User: The target is an ABM domain-containing protein from Alphaproteobacteria.

Target sequence: MKTLLLFTLINLSGAGAAFAETCGTVKDDTATTAEIVEFRLVDGATQEQFLASAQATTEYLCETDGFVRRSLSRDETGLWTDYVEWTSAELAKTAAEAAMQREDMMPFMMAIDPETISLRYADISTIE

Starting minibinder: SEKEKMLKELRPTMKEFLAIERESKRIVANPKSSEKEKAEALEAVLILRLILYKMRIYDQINS

Structure prediction before any mutation:
């Protein structure tokens, strides 16, 4: 009976809805700090290669204490913004220092023009 | 200490790192450079780029 397969898919769909999270469950609304990084890529780095290198950064962030969510964007001029939300600025800074020691982060770091880097931390306000 | 002070004064500055990177890029672009010279200069560019990245991030974290 194809009906039993439909019930199984419905149950998996209910549990599978949580799969949509790249790193698993989104943390609750405790994000307090935005880490805002702007940069351009080095000459010869392509968007495709850079996005492939960013995969290791996603895996790292997902395992990192204090990480809440991330959005990586690029404007029409080629300016990238790596926007990350954290539960505290201290954890964000600790994570950045640790990331710089990781060999699997090297392709991501090497694609970025260091002269173009701008980094700042901002307090997140809740608007209800 | 005096030793730490001397080592700090001997360390390349950001501007010196950028000048070395610029010279290494010039070697890579020069058609008269040997393949060995180009490979060594390219390695220097990549290493200096990584150092500059880390210095920029550390500076911003501590500001």
């Amino acid at each position: 009976m194809k009906t039993l397969l439909l019930f199984t898919l419905i149950n998996l769909s209910g549990a599978g809805a949580a799969f949509a999270e790249t790193c698993g469950t989104v943390k609750d609304d405790t994000a307090t700090t935005a880490e805002i990084v702007e940069f351009r890529l080095v000459d010869g780095a392509t968007q495709e290669q850079f996005l492939a290198s960013a995969q290791a950064t996603t895996e790292y962030l997902c395992e990192t204490d204090g990480f809440v969510r991330r959005s990586l964007s690029r404007d029409e001029t080629g300016l990238w913004t790596d926007y990350v939300e954290w539960t505290s600025a201290e954890l964000a800074k600790t994570a950045a220092e640790a990331a710089m020691q990781r060999e699997d982060m090297m392709p991501f770091m090497m694609a970025i023009d260091p002269e173009t880097i701008s980094l700042r931390y901002a307090d997140i306000s809740t608007i209800e | 200490s005096e030793k730490e002070k001397m080592l700090k004064e001997l360390r390349p500055t950001m501007k010196e790192f950028l000048a070395i990177e610029r010279e290494s890029k010039r070697i890579v672009a020069n058609p008269k450079s040997s393949e060995k010279e180009k490979a060594e200069a390219l390695e220097a560019v990549l290493i200096l780029r990584l150092i500059l990245y880390k210095m920029r991030i550390y500076d911003q974290i501590n500001s």

Model: All structures and binding effects here are computed predictions, not measurements.

User: The binder's Tyr53, on its second helix, lies against the target's Met100, Met109, Ile112 and Ile117. What does Tyr53 to Arg do?

Model: The variant scores far below the parent, here the starting design, and cannot be placed reliably on the target. This greasy patch probably suits an aromatic ring better than a charge.

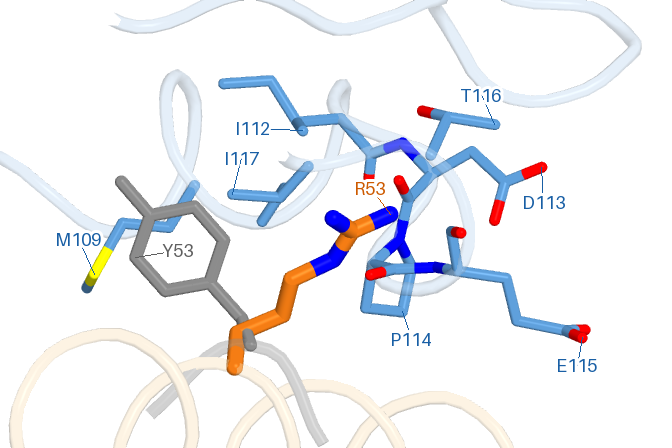
Tyr53 to Arg overlaid on the parent's pose near Met109, Ile112 and Ile117, with the old side chain gray, the new one orange and target residues blue. These views use one predicted model apiece and draw its polar contacts as dashes; some don't hold up in repeat predictions, and the text doesn't count them.

User: Arg56, a turn further along, touches the target's Glu115 and Ile117. What about Arg56 to Gly?

Model: A much weaker binder is expected, and its position is uncertain. Glycine removes the side chain and may loosen the helix.

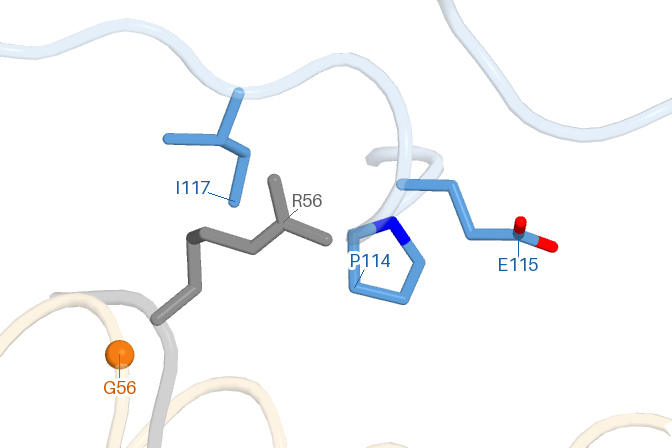
Arg56 to Gly overlaid on the parent's pose, near Glu115 and Ile117.

User: And Arg56 to Leu, facing those same residues?

Model: This also scores far below the parent, with no dependable binding mode. Leucine favors helices, so helix stability alone is unlikely to explain both results.

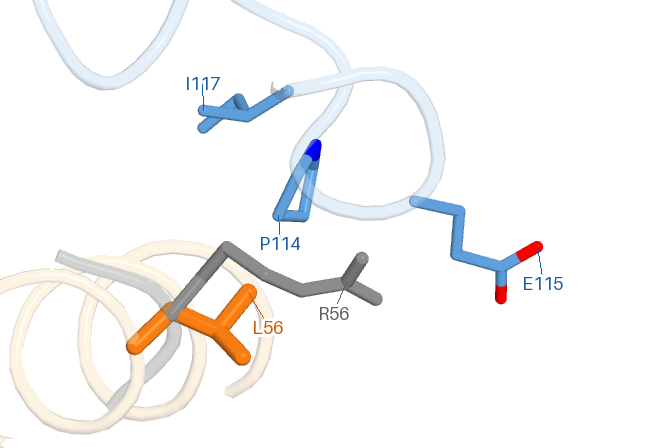
Arg56 to Leu, near Glu115 and Ile117.

User: Leu46 rests on the target's Met110, while Ile61 touches the target's Lys93 and hydrogen-bonds to it through the backbone. What if Leu46 to Ile accompanies Ile61 to Glu?

Model: The pair is predicted to destabilize the complex severely, leaving its arrangement unclear. Neither mutation can be blamed individually.

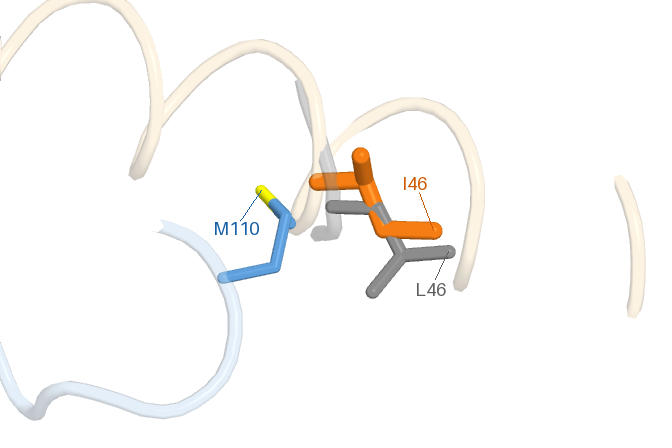
Leu46 to Ile overlaid on the parent's pose, near Met110.

User: How about just Ile61 to Tyr, beside the target's Lys93?

Model: It is a far poorer predicted binder, with no trustworthy placement. The ring may be too bulky here.

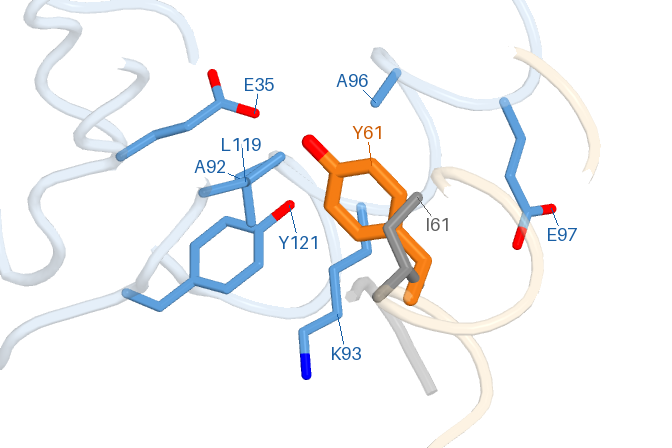
Ile61 to Tyr overlaid on the parent's pose, near Lys93, Glu97 and Tyr121.

User: Back at the target's methionine and isoleucine patch, what does Tyr53 to Met do?

Model: The predicted effect is negative, though milder than with arginine, and the docking is again uncertain. Hydrophobicity alone seems insufficient, so the ring's shape may matter.

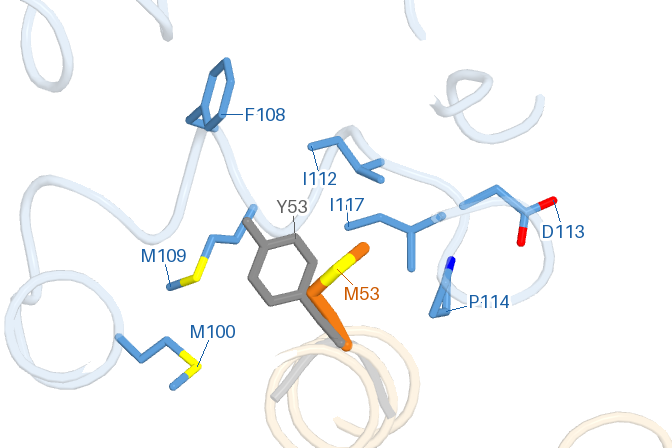
Tyr53 to Met, near Met100, Met109, Ile112 and Ile117.

User: Ser24, on the first helix, has no steady contact with the target. What happens with Ser24 to Asn?

Model: This variant scores far above the parent and replaces it. Asn24 makes no steady contact either. Elsewhere, the binder's Arg22 gains a salt bridge to the target's Glu115, and Tyr53 loses the target's Met100. The benefit looks indirect, and its cause is unclear.

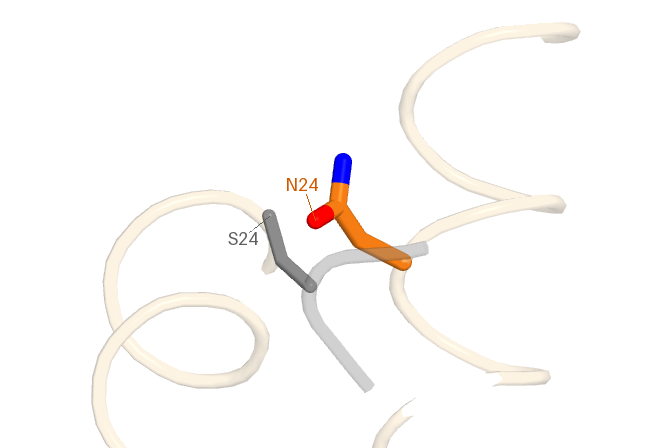
Ser24 to Asn, with no target residue close enough to draw.

User: With Arg22 now paired with the target's Glu115, what does Arg22 to Gln do?

Model: It scores about level with the parent, so arginine stays. Gln22 has no lasting target contact, which suggests that the bridge does not explain the gain from Asn24.

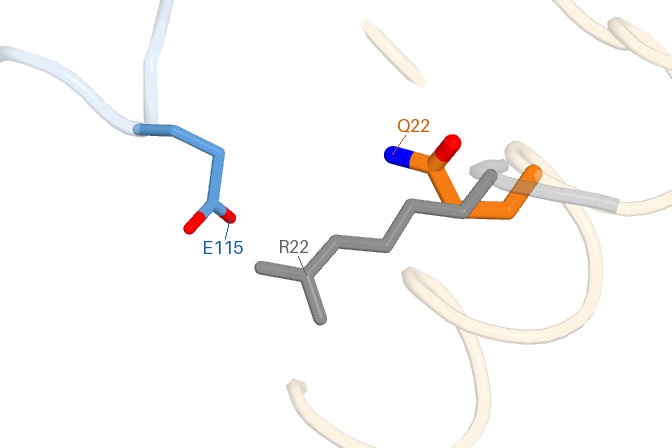
Arg22 to Gln, near Glu115.

User: What about Leu46 to Val, where leucine meets the target's Met110?

Model: The predicted effect is neutral, and leucine is kept. Valine only grazes Met110, and the binder's Gln60 loses a hydrogen bond to the backbone of the target's Leu119. Neither contact appears decisive.

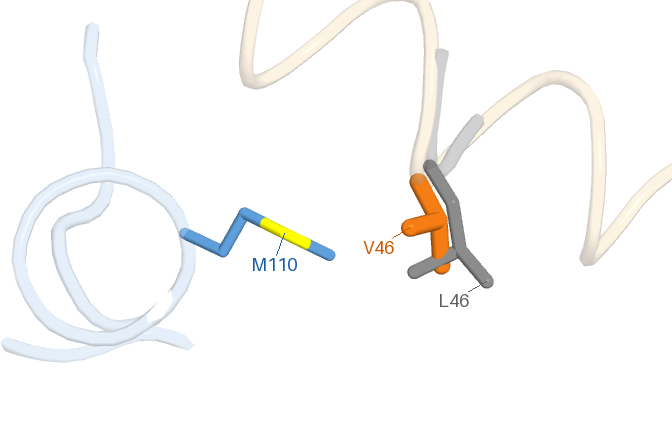
Leu46 to Val, near Met110.

User: Ile61 still leans on the target's Lys93. How does Ile61 to Asn fare?

Model: It is expected to be a weaker binder. Yet Asn61 touches Lys93 and hydrogen-bonds to its backbone and to the target's Tyr121. The binder's Arg49 and Asn62 also gain hydrogen bonds, to the target's Met110 backbone and Glu97 respectively. These may not repay the cost of stripping water from polar groups.

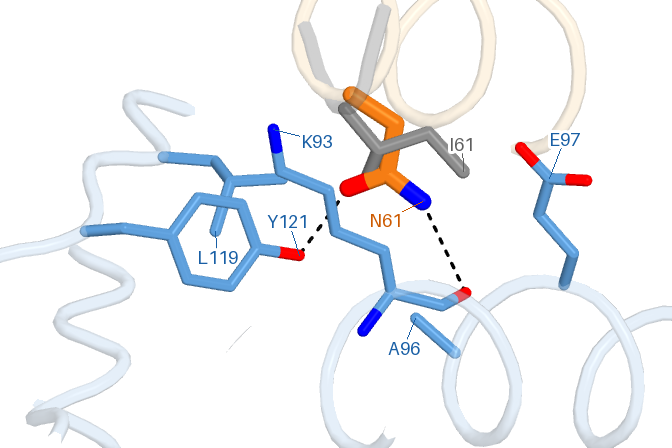
Ile61 to Asn, near Lys93 and Tyr121.

User: Arg56 now touches the target's Ile117 and hydrogen-bonds to its backbone. What about Arg56 to Ser?

Model: The mutation is predicted to stabilize the complex and is carried forward. Serine merely brushes the target's Pro114 and Ile117, so contacts don't explain the gain. Glycine and leucine were tried before Asn24 arrived, so the different parent may matter.

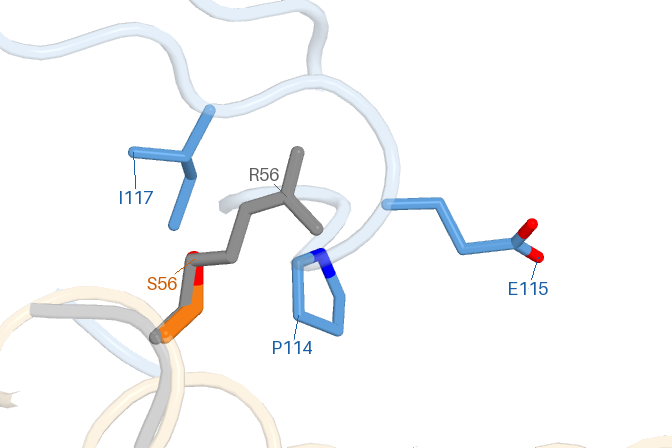
Arg56 to Ser, near Pro114 and Ile117.

User: Tyr58 sits against the target's Glu97. What does Tyr58 to Phe change?

Model: Predicted binding hardly moves, and tyrosine stays. Phenylalanine only skims the target's Glu97 and Met100, and the hydroxyl seems dispensable.

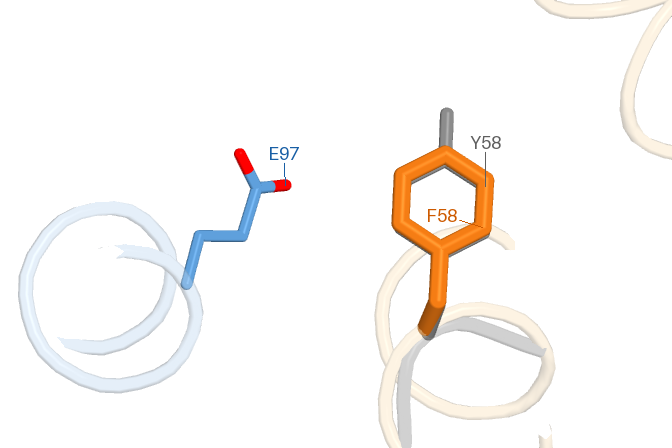
Tyr58 to Phe, near Glu97.

User: And Ile61 to Ala, where the parent has both contact and a backbone hydrogen bond with the target's Lys93?

Model: That gives a much poorer predicted binder. Alanine scarcely reaches the target's Lys93, Leu119 and Tyr121, probably leaving the site underfilled in this parent.

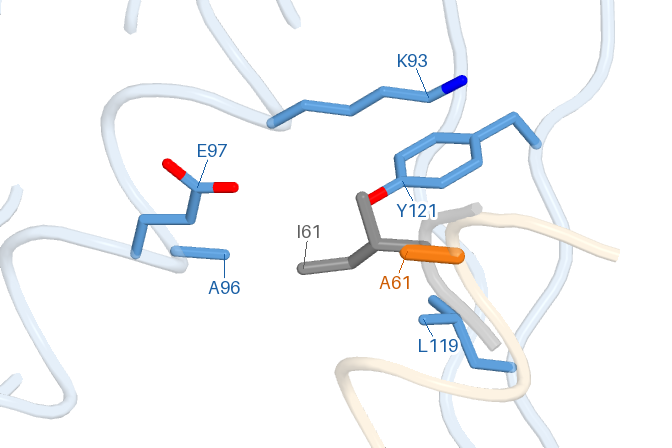
Ile61 to Ala, near Lys93, Leu119 and Tyr121.

User: Glu21, on the first helix, lies close to the like charge of the target's Glu115. What does Glu21 to Phe do?

Model: A stronger binder is expected, and it becomes the parent. Phe21 lies against the target's Pro114 and Glu115. The binder's Arg22 gains contact with Glu115, Lys25 forms a salt bridge to it, and Arg49 hydrogen-bonds to the target's Met110 backbone. Relief of charge repulsion is a likely contributor.

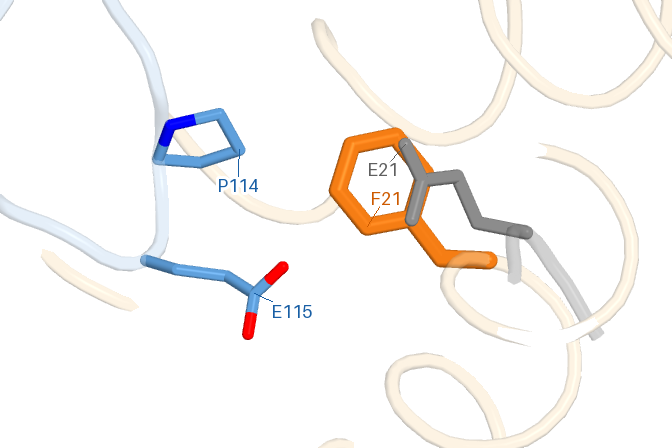
Glu21 to Phe, near Pro114 and Glu115.

User: Besides that hydrogen bond, Arg49 touches the target's Val42, Met110 and Pro114, while Ile61 touches its Lys93. What about Arg49 to Gln with Ile61 to Ala?

Model: Together they score on a par with the parent and are not adopted. Gln49 loses Val42 but keeps the rest. Ala61 makes a backbone hydrogen bond to Lys93 and meets the target's Tyr121. Alanine's earlier penalty could be offset by Gln49 or by the Phe21 now present, and this variant cannot tell which.

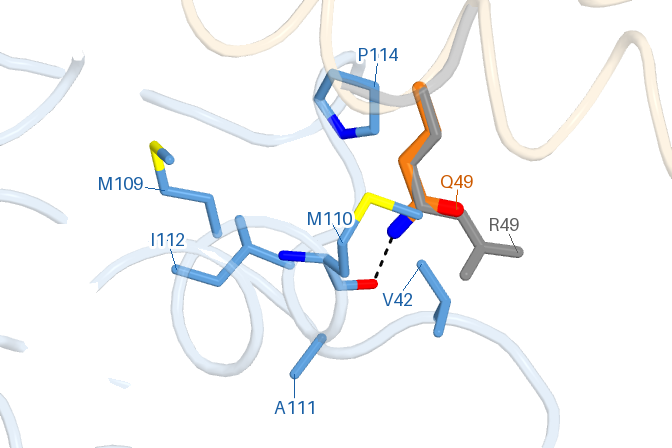
Arg49 to Gln, near Val42, Met110 and Pro114.

User: On the first helix, Thr13 has no steady target contact and Leu18 touches the target's Glu115. What follows from Thr13 to Ile plus Leu18 to Thr?

Model: The predicted effect is positive, and both join the parent. Ile13 makes no steady contact, and Thr18 only grazes Glu115. The binder's Lys3 gains a salt bridge to the target's Glu97, and Ile61 trades contact with the target's Lys93 for Glu97 and Leu119. Tyr53 and Ile57 lose the target's Met100 and Leu119, respectively. The binder may sit a little differently, but neither mutation can be credited alone.

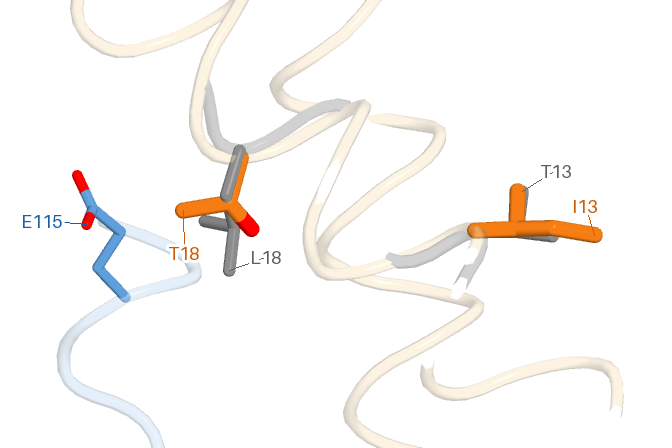
Leu18 to Thr and Thr13 to Ile, with Glu115 drawn.

User: Tyr58 now only lightly touches the target's Glu97 and Met100. What about Tyr58 to Pro?

Model: It is predicted to destabilize the complex greatly, and no reliable arrangement emerges. Proline lacks a backbone amide hydrogen and probably disrupts the helix carrying most of the interface.

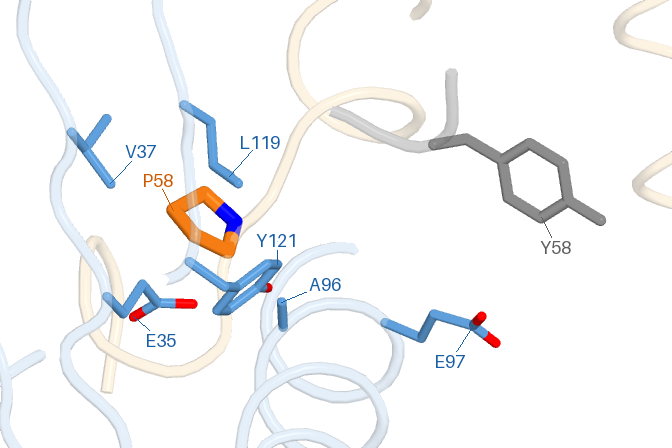
Tyr58 to Pro overlaid on the parent's pose, near Glu97, Leu119 and Tyr121.

User: Phe21 covers the target's Pro114 and Glu115. How does Phe21 to Lys compare?

Model: Predicted binding is essentially unchanged, so phenylalanine remains. Lys21 forms a salt bridge to Glu115, and Thr18 gains contact there. Meanwhile Arg22 loses its packing against Glu115, and Lys3 and Lys25 lose their bridges. Since ring and cation do similarly well, removing the binder's glutamate may be what counts most.

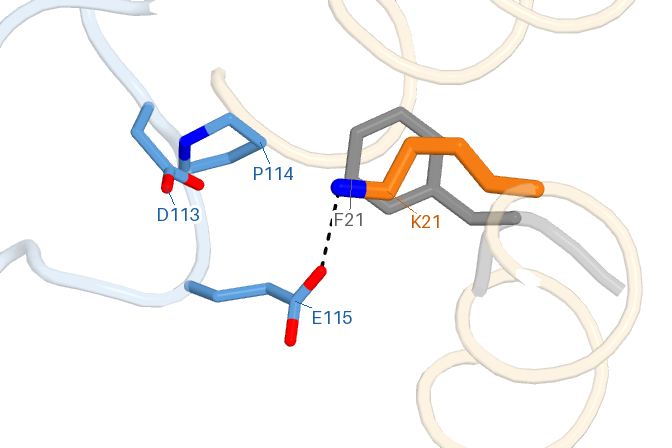
Phe21 to Lys, near Pro114 and Glu115.

User: Ile61 touches the target's Glu97, Leu119 and Tyr121, with a backbone hydrogen bond to its Lys93. What does Ile61 to Leu do?

Model: It scores about the same, and isoleucine is retained. Leucine contacts all of those residues plus the target's Ala96, so a similarly sized hydrophobic side chain seems to serve equally well.

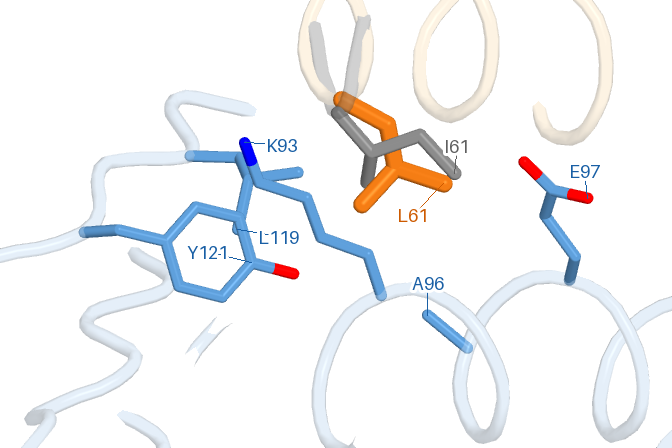
Ile61 to Leu, near Lys93, Ala96, Glu97, Leu119 and Tyr121.

User: Which design is best overall, and what does this target want?

Model: The best carries Thr13 to Ile, Leu18 to Thr, Glu21 to Phe, Ser24 to Asn and Arg56 to Ser. It scores far above the start, with a confidently predicted interface.

Final sequence: SEKEKMLKELRPIMKEFTAIFRENKRIVANPKSSEKEKAEALEAVLILRLILYKMSIYDQINS

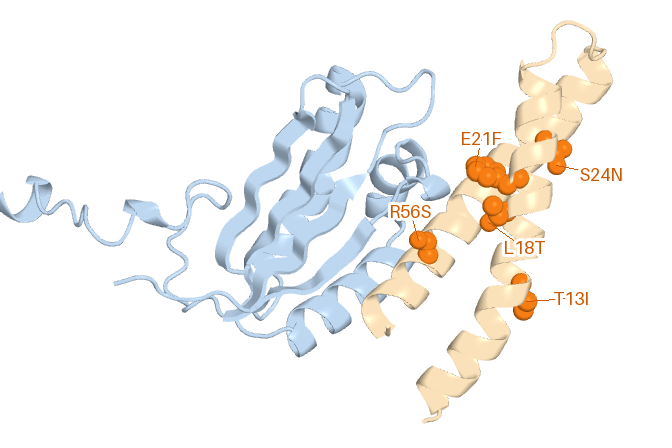
The final complex, with the target pale blue, the binder pale orange and changed side chains as orange spheres.

The predictions favor an unbroken second helix laying Leu46, Leu50, Leu52, Tyr53 and Ile57 across the target's hydrophobic Met100, Met109, Met110, Ile112, Pro114 and Ile117. Alongside them, the binder's Arg49, Lys54 and Gln60 hydrogen-bond to the target's backbone. Tyrosine is preferred at binder position 53, and a medium-sized hydrophobic residue, isoleucine or leucine, is safest at 61.

Near the target's Glu115, the predictions favor phenylalanine or lysine over glutamate at binder position 21, while individual salt bridges appear expendable. Asn24, Ser56 and the Ile13 and Thr18 pair are favored despite little direct contact. They argue against arginine or methionine at 53, proline at 58, and tyrosine or asparagine at 61, and for caution with alanine at 61 and glycine or leucine at 56, whose effects may depend on the rest of the binder.